Mutating a minibinder against phosphoglycolate phosphatase

The starting design is a 66-residue minibinder modelled against phosphoglycolate phosphatase from Bacillota, possibly a single domain of it. All structures and binding outcomes here are computed, and none is measured.

Target: MDMKEFMSQYFKVLTKKFKEIVPPDQMKKSLLAATGAMIHNSRPGKTNQEVFMETFVPLVNRPAAELTPLFDYFYTHEYKELRSYTTPDPVAGKVVGKLAGHGYRLVLATNPVFPYKAIMERMRWAGVDSFPWELVTAYEDSHYCKPNPCYYDEILRKIGLPGHRVLMVGNDTTMDLIASSLGIKTFLVTDYLIDKGDSTWQPDFKGRLHELLNYLNID

Starting design: MDLLLSDGLNQSGDPKMSESTFLLQFALYGIKALKGEEAYEAALAKLTPRQQELVREFVEEVERES

Structure prediction before any mutation:
Amino acid sequence: MDMKEFMSQYFKVLTKKFKEIVPPDQMKKSLLAATGAMIHNSRPGKTNQEVFMETFVPLVNRPAAELTPLFDYFYTHEYKELRSYTTPDPVAGKVVGKLAGHGYRLVLATNPVFPYKAIMERMRWAGVDSFPWELVTAYEDSHYCKPNPCYYDEILRKIGLPGHRVLMVGNDTTMDLIASSLGIKTFLVTDYLIDKGDSTWQPDFKGRLHELLNYLNID
Amino acid sequence: MDLLLSDGLNQSGDPKMSESTFLLQFALYGIKALKGEEAYEAALAKLTPRQQELVREFVEEVERES
């Protein structure tokens, strides 16, 4: 996936959807600021969606009742058009399928800055939407974002497990290895590795995604 | 019985332009837009030099577009 092109097209289609009530430049800046507020929020008690909307509504000076249907329509229809800017790797579906077949409980621990509909569509593009996900972290019911450790603590509370019973499988040293601060075991995926050199956490295991199966003794 | 958390579904043709890079840029833009220049510079100073460069370039580009 060319993430720069994907994000460019995402903003282009979304600002076009709102053009009759919010000028495109104001829309883009307001989306960026409200997304930023959600990402850096450390206050408990409000979901990421609530933080986004309480920031966004004043910036665009439109009532939430006018905005919510447009967002819902966009994520139901136009968002699907962005599939053509993605390049899904079928290895993810193969690995997840084997994990499900061996009775592992599955959580999609993606940074919860998008609506559930958007995350489900991305899972569909990747071929992983049909597996028995116990939890998918989305902005409607998550209160924190990576790399805040509270994001991972919230997952542990929701699934009712201590950190030492959980394995985080991720590819971003900044965003994913911080899970170790809660006793969560980490497997650092070297496929498409993101390492900005700013993490002090060491992974418990490291390898390509398909090598996770070897680590777990799964054929 | 371990619970597996997967975030490896995101594929990028350019590792330097990851989703996490965009989210960092959005976070710092939000601090500047909502809390002002002093808060922005303080948050920026906590980042690595490479992250600071990526954030500054993004924020300046967004502000030039208006």

The binder's strand pairs through backbone hydrogen bonds with target R105, V107, L167 and V169. Its first helix lays F22, L23, F26 and Y29 against a surface that includes target M7, L32 and I39, and its third helix reaches target K28, K29 and L32. Each trial mutates the best binder so far, called the parent, and is compared with it.

Problem: What do D2E, just before the strand, and S6L, within it, do?

Solution: The design ranks better. Where D2 and S6 only graze the surface, E2 forms salt bridges with target R105 and R165, L6 nestles against target L99, W133 and V169, and both add backbone hydrogen bonds. Leucine plausibly suits this nonpolar pocket better than serine, though either mutation could supply the gain. Both are carried forward.

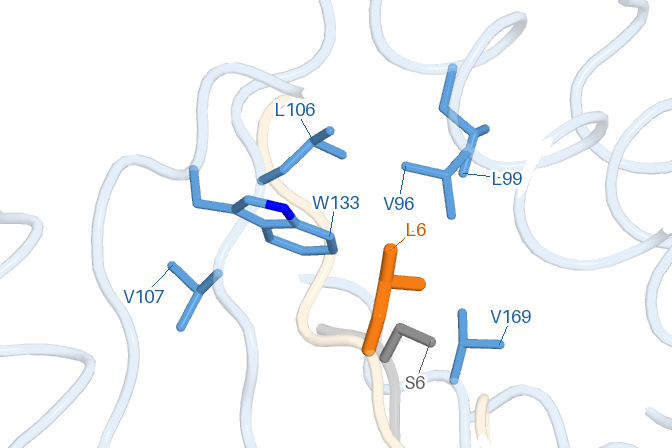
S6L, with the old side chain gray, the new one orange, and target residues including L99, W133 and V169 blue. The close-ups each come from a single predicted structure, whose polar contacts are dashed; some don't hold up in repeat predictions, and the text doesn't count them.

Problem: How does the parent fare with L3M in the strand and Y29W in the first helix?

Solution: Computed binding goes down sharply. M3 keeps leucine's partners and adds target V166. W29 stays against target K29 and L32 but leaves A33, and binder L6 loses target L99. Tryptophan may fit poorly, but these small shifts hardly explain so large a drop. The parent stays.

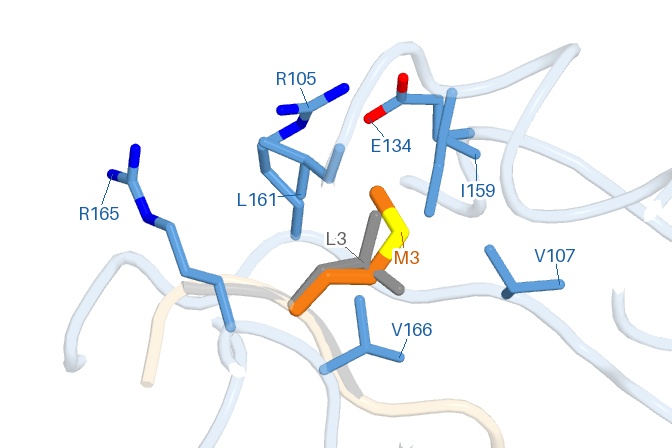
L3M among target R105, V107, I159 and L161.

Problem: What follows from L3I and L6A, both in the strand?

Solution: The predicted effect is negative. A6 keeps its backbone hydrogen bonds but no longer reaches target L99, W133 or V169, probably leaving the pocket underfilled. I3 trades target V107 for V166 and loses a backbone bond to target R165, so it may share the cost. Neither is kept.

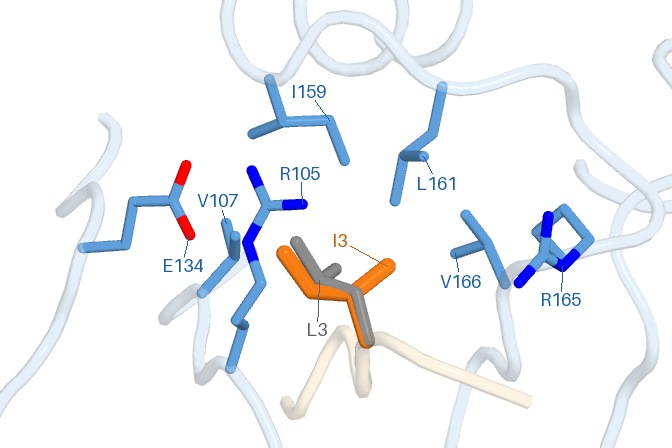
L3I beside target R105, V107, I159 and V166.

Problem: What happens with D7S in the strand and N10Q in the following loop?

Solution: The design ranks about the same, and the parent stays. D7 has a salt bridge with target K146 but lies near the like-charged target D176. S7 hydrogen bonds to target K146 and the A109 backbone, so lost attraction and relieved repulsion may cancel. Q10 rests against target R122, which N10 only brushes.

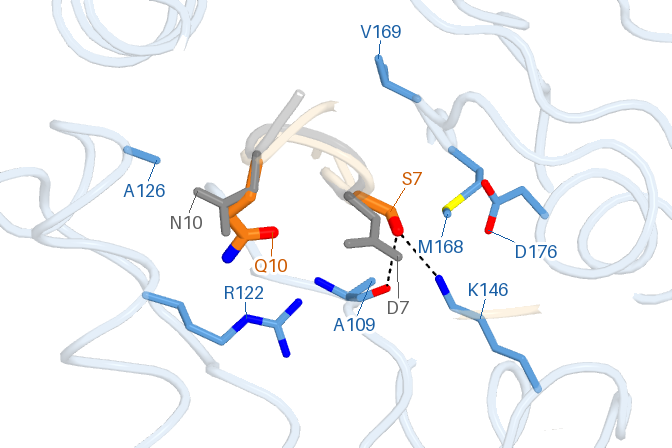
D7S and N10Q with target A109, R122, K146 and D176.

Problem: How do E2D, ahead of the strand, and L5F, in its middle, compare with the parent?

Solution: They come out behind in the prediction. Binder D2 gives up the salt bridges to target R105 and R165. F5 gains target A109 but loses V107, Y152, I155 and V166, along with a backbone bond to target L167, suggesting that the ring cannot sit where leucine does. Both are dropped.

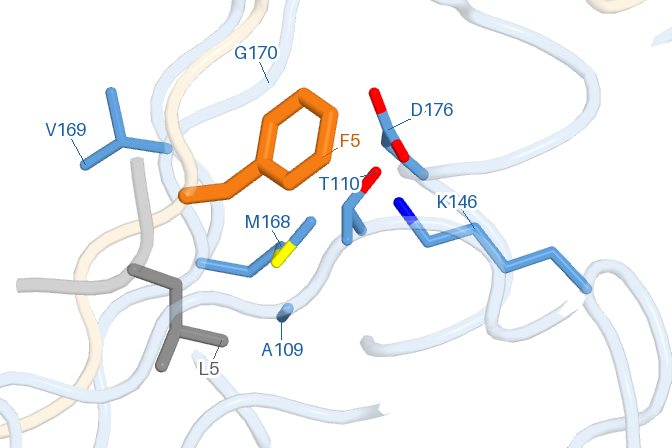
L5F, with the old binder laid onto the new pose, near target A109, M168 and V169.

Problem: What is the effect of E19R in the first helix and S66W at the C-terminus?

Solution: The pair is predicted to destabilize the complex greatly. E19 has little contact in this parent, whereas R19 hydrogen bonds to target N171. W66 replaces serine's hydrogen bond to target K29 with packing against target K28 and L32, and binder E65 loses its salt bridge to that K28. Disturbed polar contacts or positive charge near target R122 could be responsible. The parent stands.

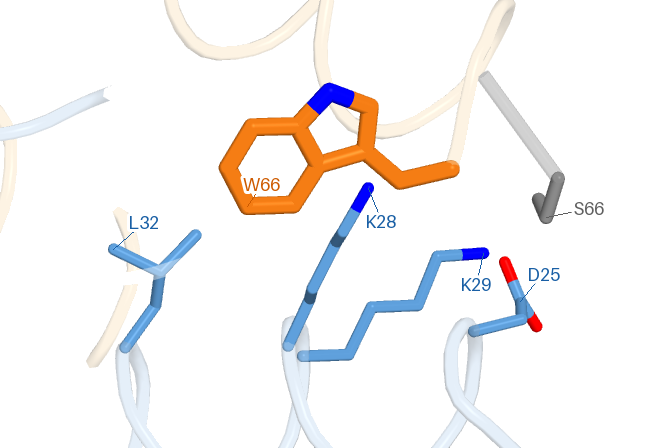
S66W beside target D25, K28, K29 and L32.

Problem: Where do F26L and A27T, neighbours in the first helix, leave the design?

Solution: It ranks worse. L26 keeps target L32 and T35 and adds I39, but loses target M7 and F11, which seem to need phenylalanine's reach. T27 touches target H40 instead of I39, and binder F22 comes away from target M3 and K4. Neither is retained.

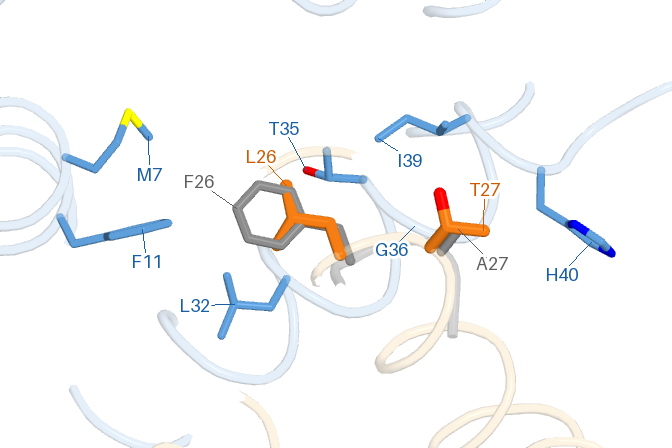
F26L and A27T facing target M7, F11, I39 and H40.

Problem: What comes of L4I in the strand and M17Y in the loop before the first helix?

Solution: Computed binding goes up. I4 keeps target L99 and Y104 and exchanges L167 for V169, while Y17 lies against target K4 as methionine does. Beta-branched isoleucine generally favors strands, which may help, but the contacts reveal no clear cause. Both join the parent.

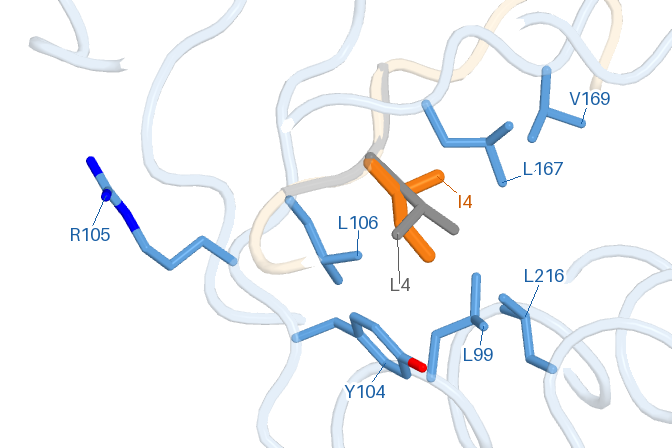
L4I among target L99, Y104, L167 and V169.

Problem: How does the first helix take L24F and A27G?

Solution: The predicted effect is strongly negative. F24 reaches target H40 and M175, where L24 has no lasting partner. G27, however, loses alanine's contact with target I39, and binder L23 loses target N111. Glycine may loosen the helix, or the new ring may crowd the interface. The parent is unchanged.

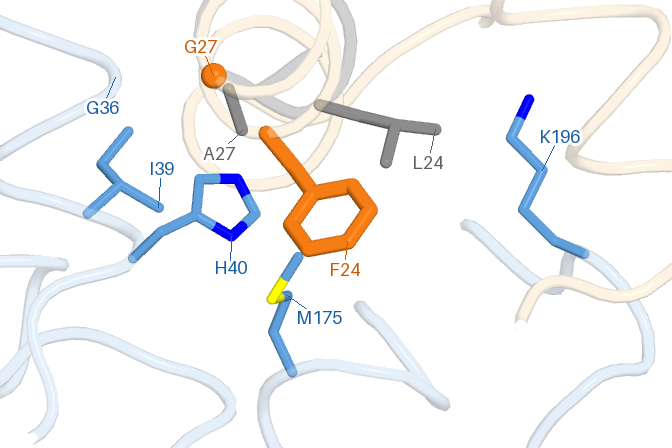
A27G and L24F with target G36, I39, H40 and M175.

Problem: What do G8I, just past the strand, and I31L, in the first helix, bring?

Solution: They are predicted to stabilize the complex. G8 makes almost no contact, but I8 meets target L209, and binder L9 shifts from target A92 to L108, T110 and R122. L31 keeps isoleucine's contact with target H40. Extra packing around the loop is a plausible cause, although neither mutation is tested alone. Both are carried forward.

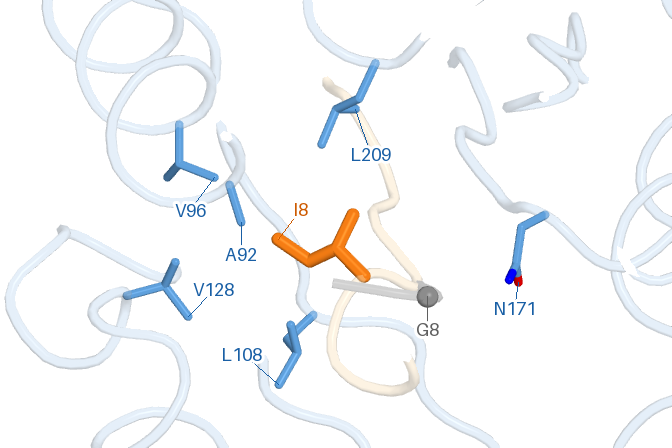
G8I near target A92, L108, V128 and L209.

Problem: How does the design respond to L5H in the strand and L23F in the first helix?

Solution: Computed binding goes down. H5 keeps most of leucine's neighbours but swaps target Y152 for A109. F23 retains target I39, N111 and V113 and adds F114. Placing polar histidine in nonpolar surroundings may be costly even when contacts persist. The parent stays.

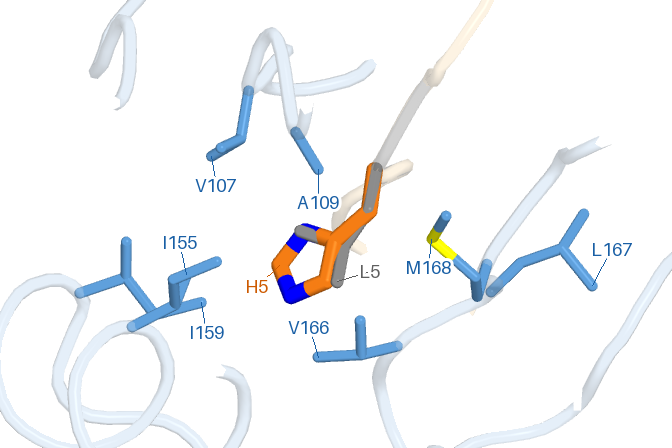
L5H among target V107, I155, V166 and M168.

Problem: What results from pairing E19N with F26L in the first helix?

Solution: The design ranks far worse. N19 lacks the salt bridge that E19 makes with target R122 in this parent. L26 again loses target M7 and F11, and binder F22 again leaves target M3 and K4. The repeat points to a role for the ring at position 26 without isolating it. Both are discarded.

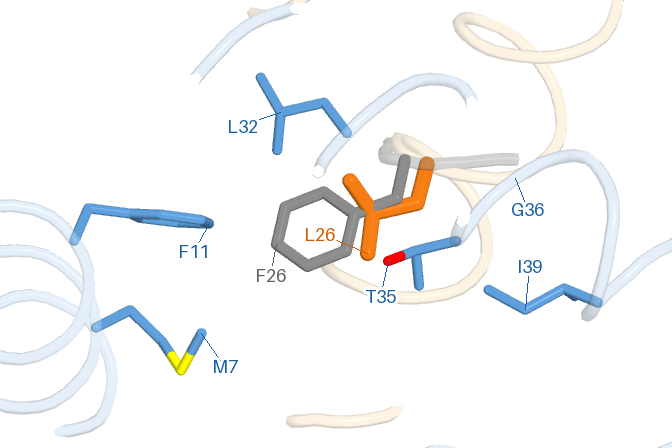
F26L with target M7, F11, L32 and T35.

Problem: What happens with E2S near the N-terminus and E19M in the first helix?

Solution: Computed binding is essentially unchanged, and the parent is kept. Both positions lose their salt bridges. S2 nonetheless keeps the backbone bonds to target R105 and R165 and adds a hydrogen bond to the latter, while M19 settles against target M3 and F114. The new contacts may compensate, or those salt bridges may contribute little.

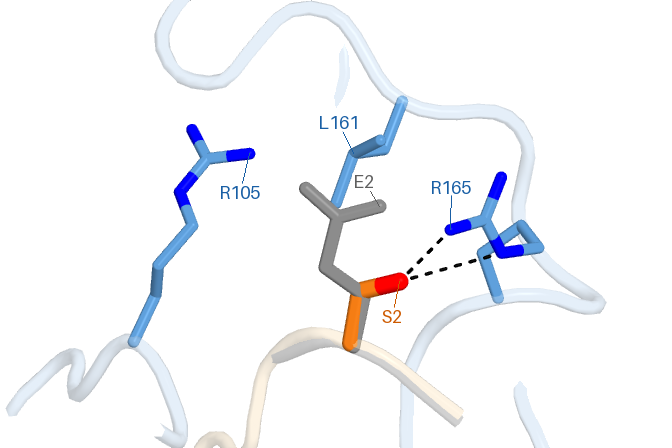
E2S beside target R105, L161 and R165.

Problem: How do L6F in the strand and Y29K in the first helix fare?

Solution: They come out far behind in the prediction. F6 loses target L99 while gaining A92, V96 and L209. The new lysine keeps only target L32 of tyrosine's partners, and binder F58 and V62 lose target L32 and K29, respectively. Phenylalanine may overfill its pocket, and lysine may be repelled by the target's nearby lysines. Neither is adopted.

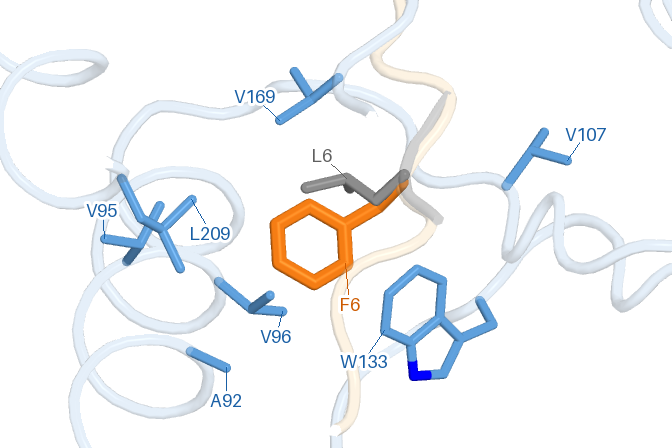
L6F among target A92, V96, W133 and L209.

Problem: What is the effect of S12F in the loop and S20K in the first helix?

Solution: Computed binding falls steeply. F12 lies against target M1, D2 and M3, where serine hardly engages. K20 exchanges serine's hydrogen bonds to target D172 and K196 for one to target T174. Binder S18 and T21 also lose target K196, and binder E19 loses target R122, suggesting that a long, positive side chain disrupts this polar network. The parent stands.

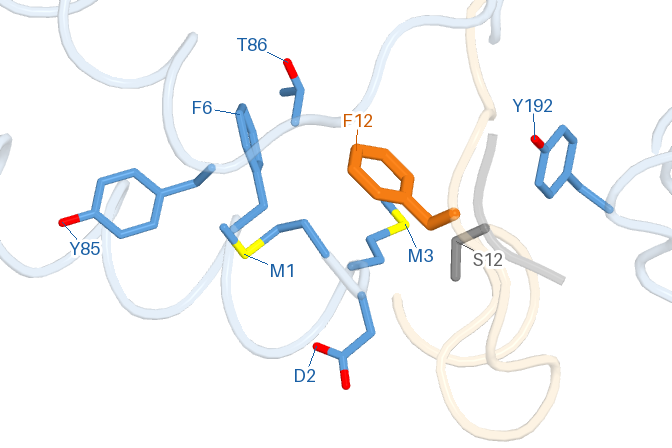
S12F near target M1, D2 and M3.

The best design overall comes from the tenth trial and carries D2E, L4I, S6L, G8I, M17Y and I31L. It ranks far better than the start, and its interface is predicted with confidence.

Final design: MELILLDILNQSGDPKYSESTFLLQFALYGLKALKGEEAYEAALAKLTPRQQELVREFVEEVERES

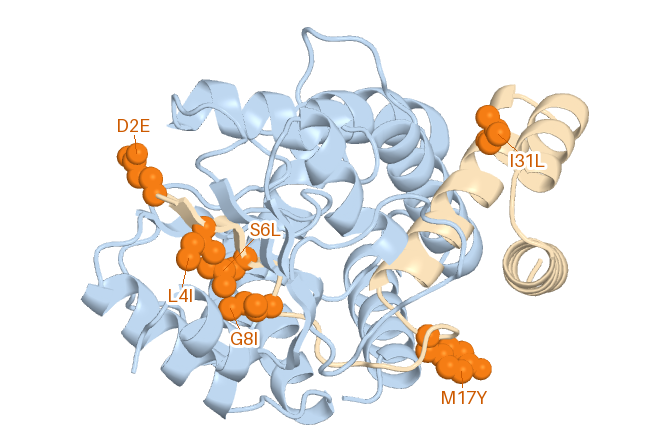
The whole final complex, with the target pale blue, the binder pale orange and side chains that differ from the start as orange spheres.

The predictions favor a binder whose strand pairs with the target's backbone and presents aliphatic side chains: L3, I4, L5 and L6, followed by I8 in the loop. Position 2 does well with glutamate facing target R105 and R165, though serine is tolerated alongside methionine at 19. In the first helix, they favor F26 reaching target M7 and F11, Y29 over target L32 and A33, L23 and small A27 against target I39, and small, polar S20 between target D172 and K196.

Because the mutations come in pairs, individual cautions are inferences. The predictions argue against rings at binder position 5, shrinking or enlarging L6, arginine or asparagine at 19, lysine at 20, leucine at 26, glycine or threonine at 27, tryptophan or lysine at 29, and tryptophan at 66. They favor side chains that fit while preserving their neighbours' contacts, since added bulk often gains contacts in designs that still rank worse.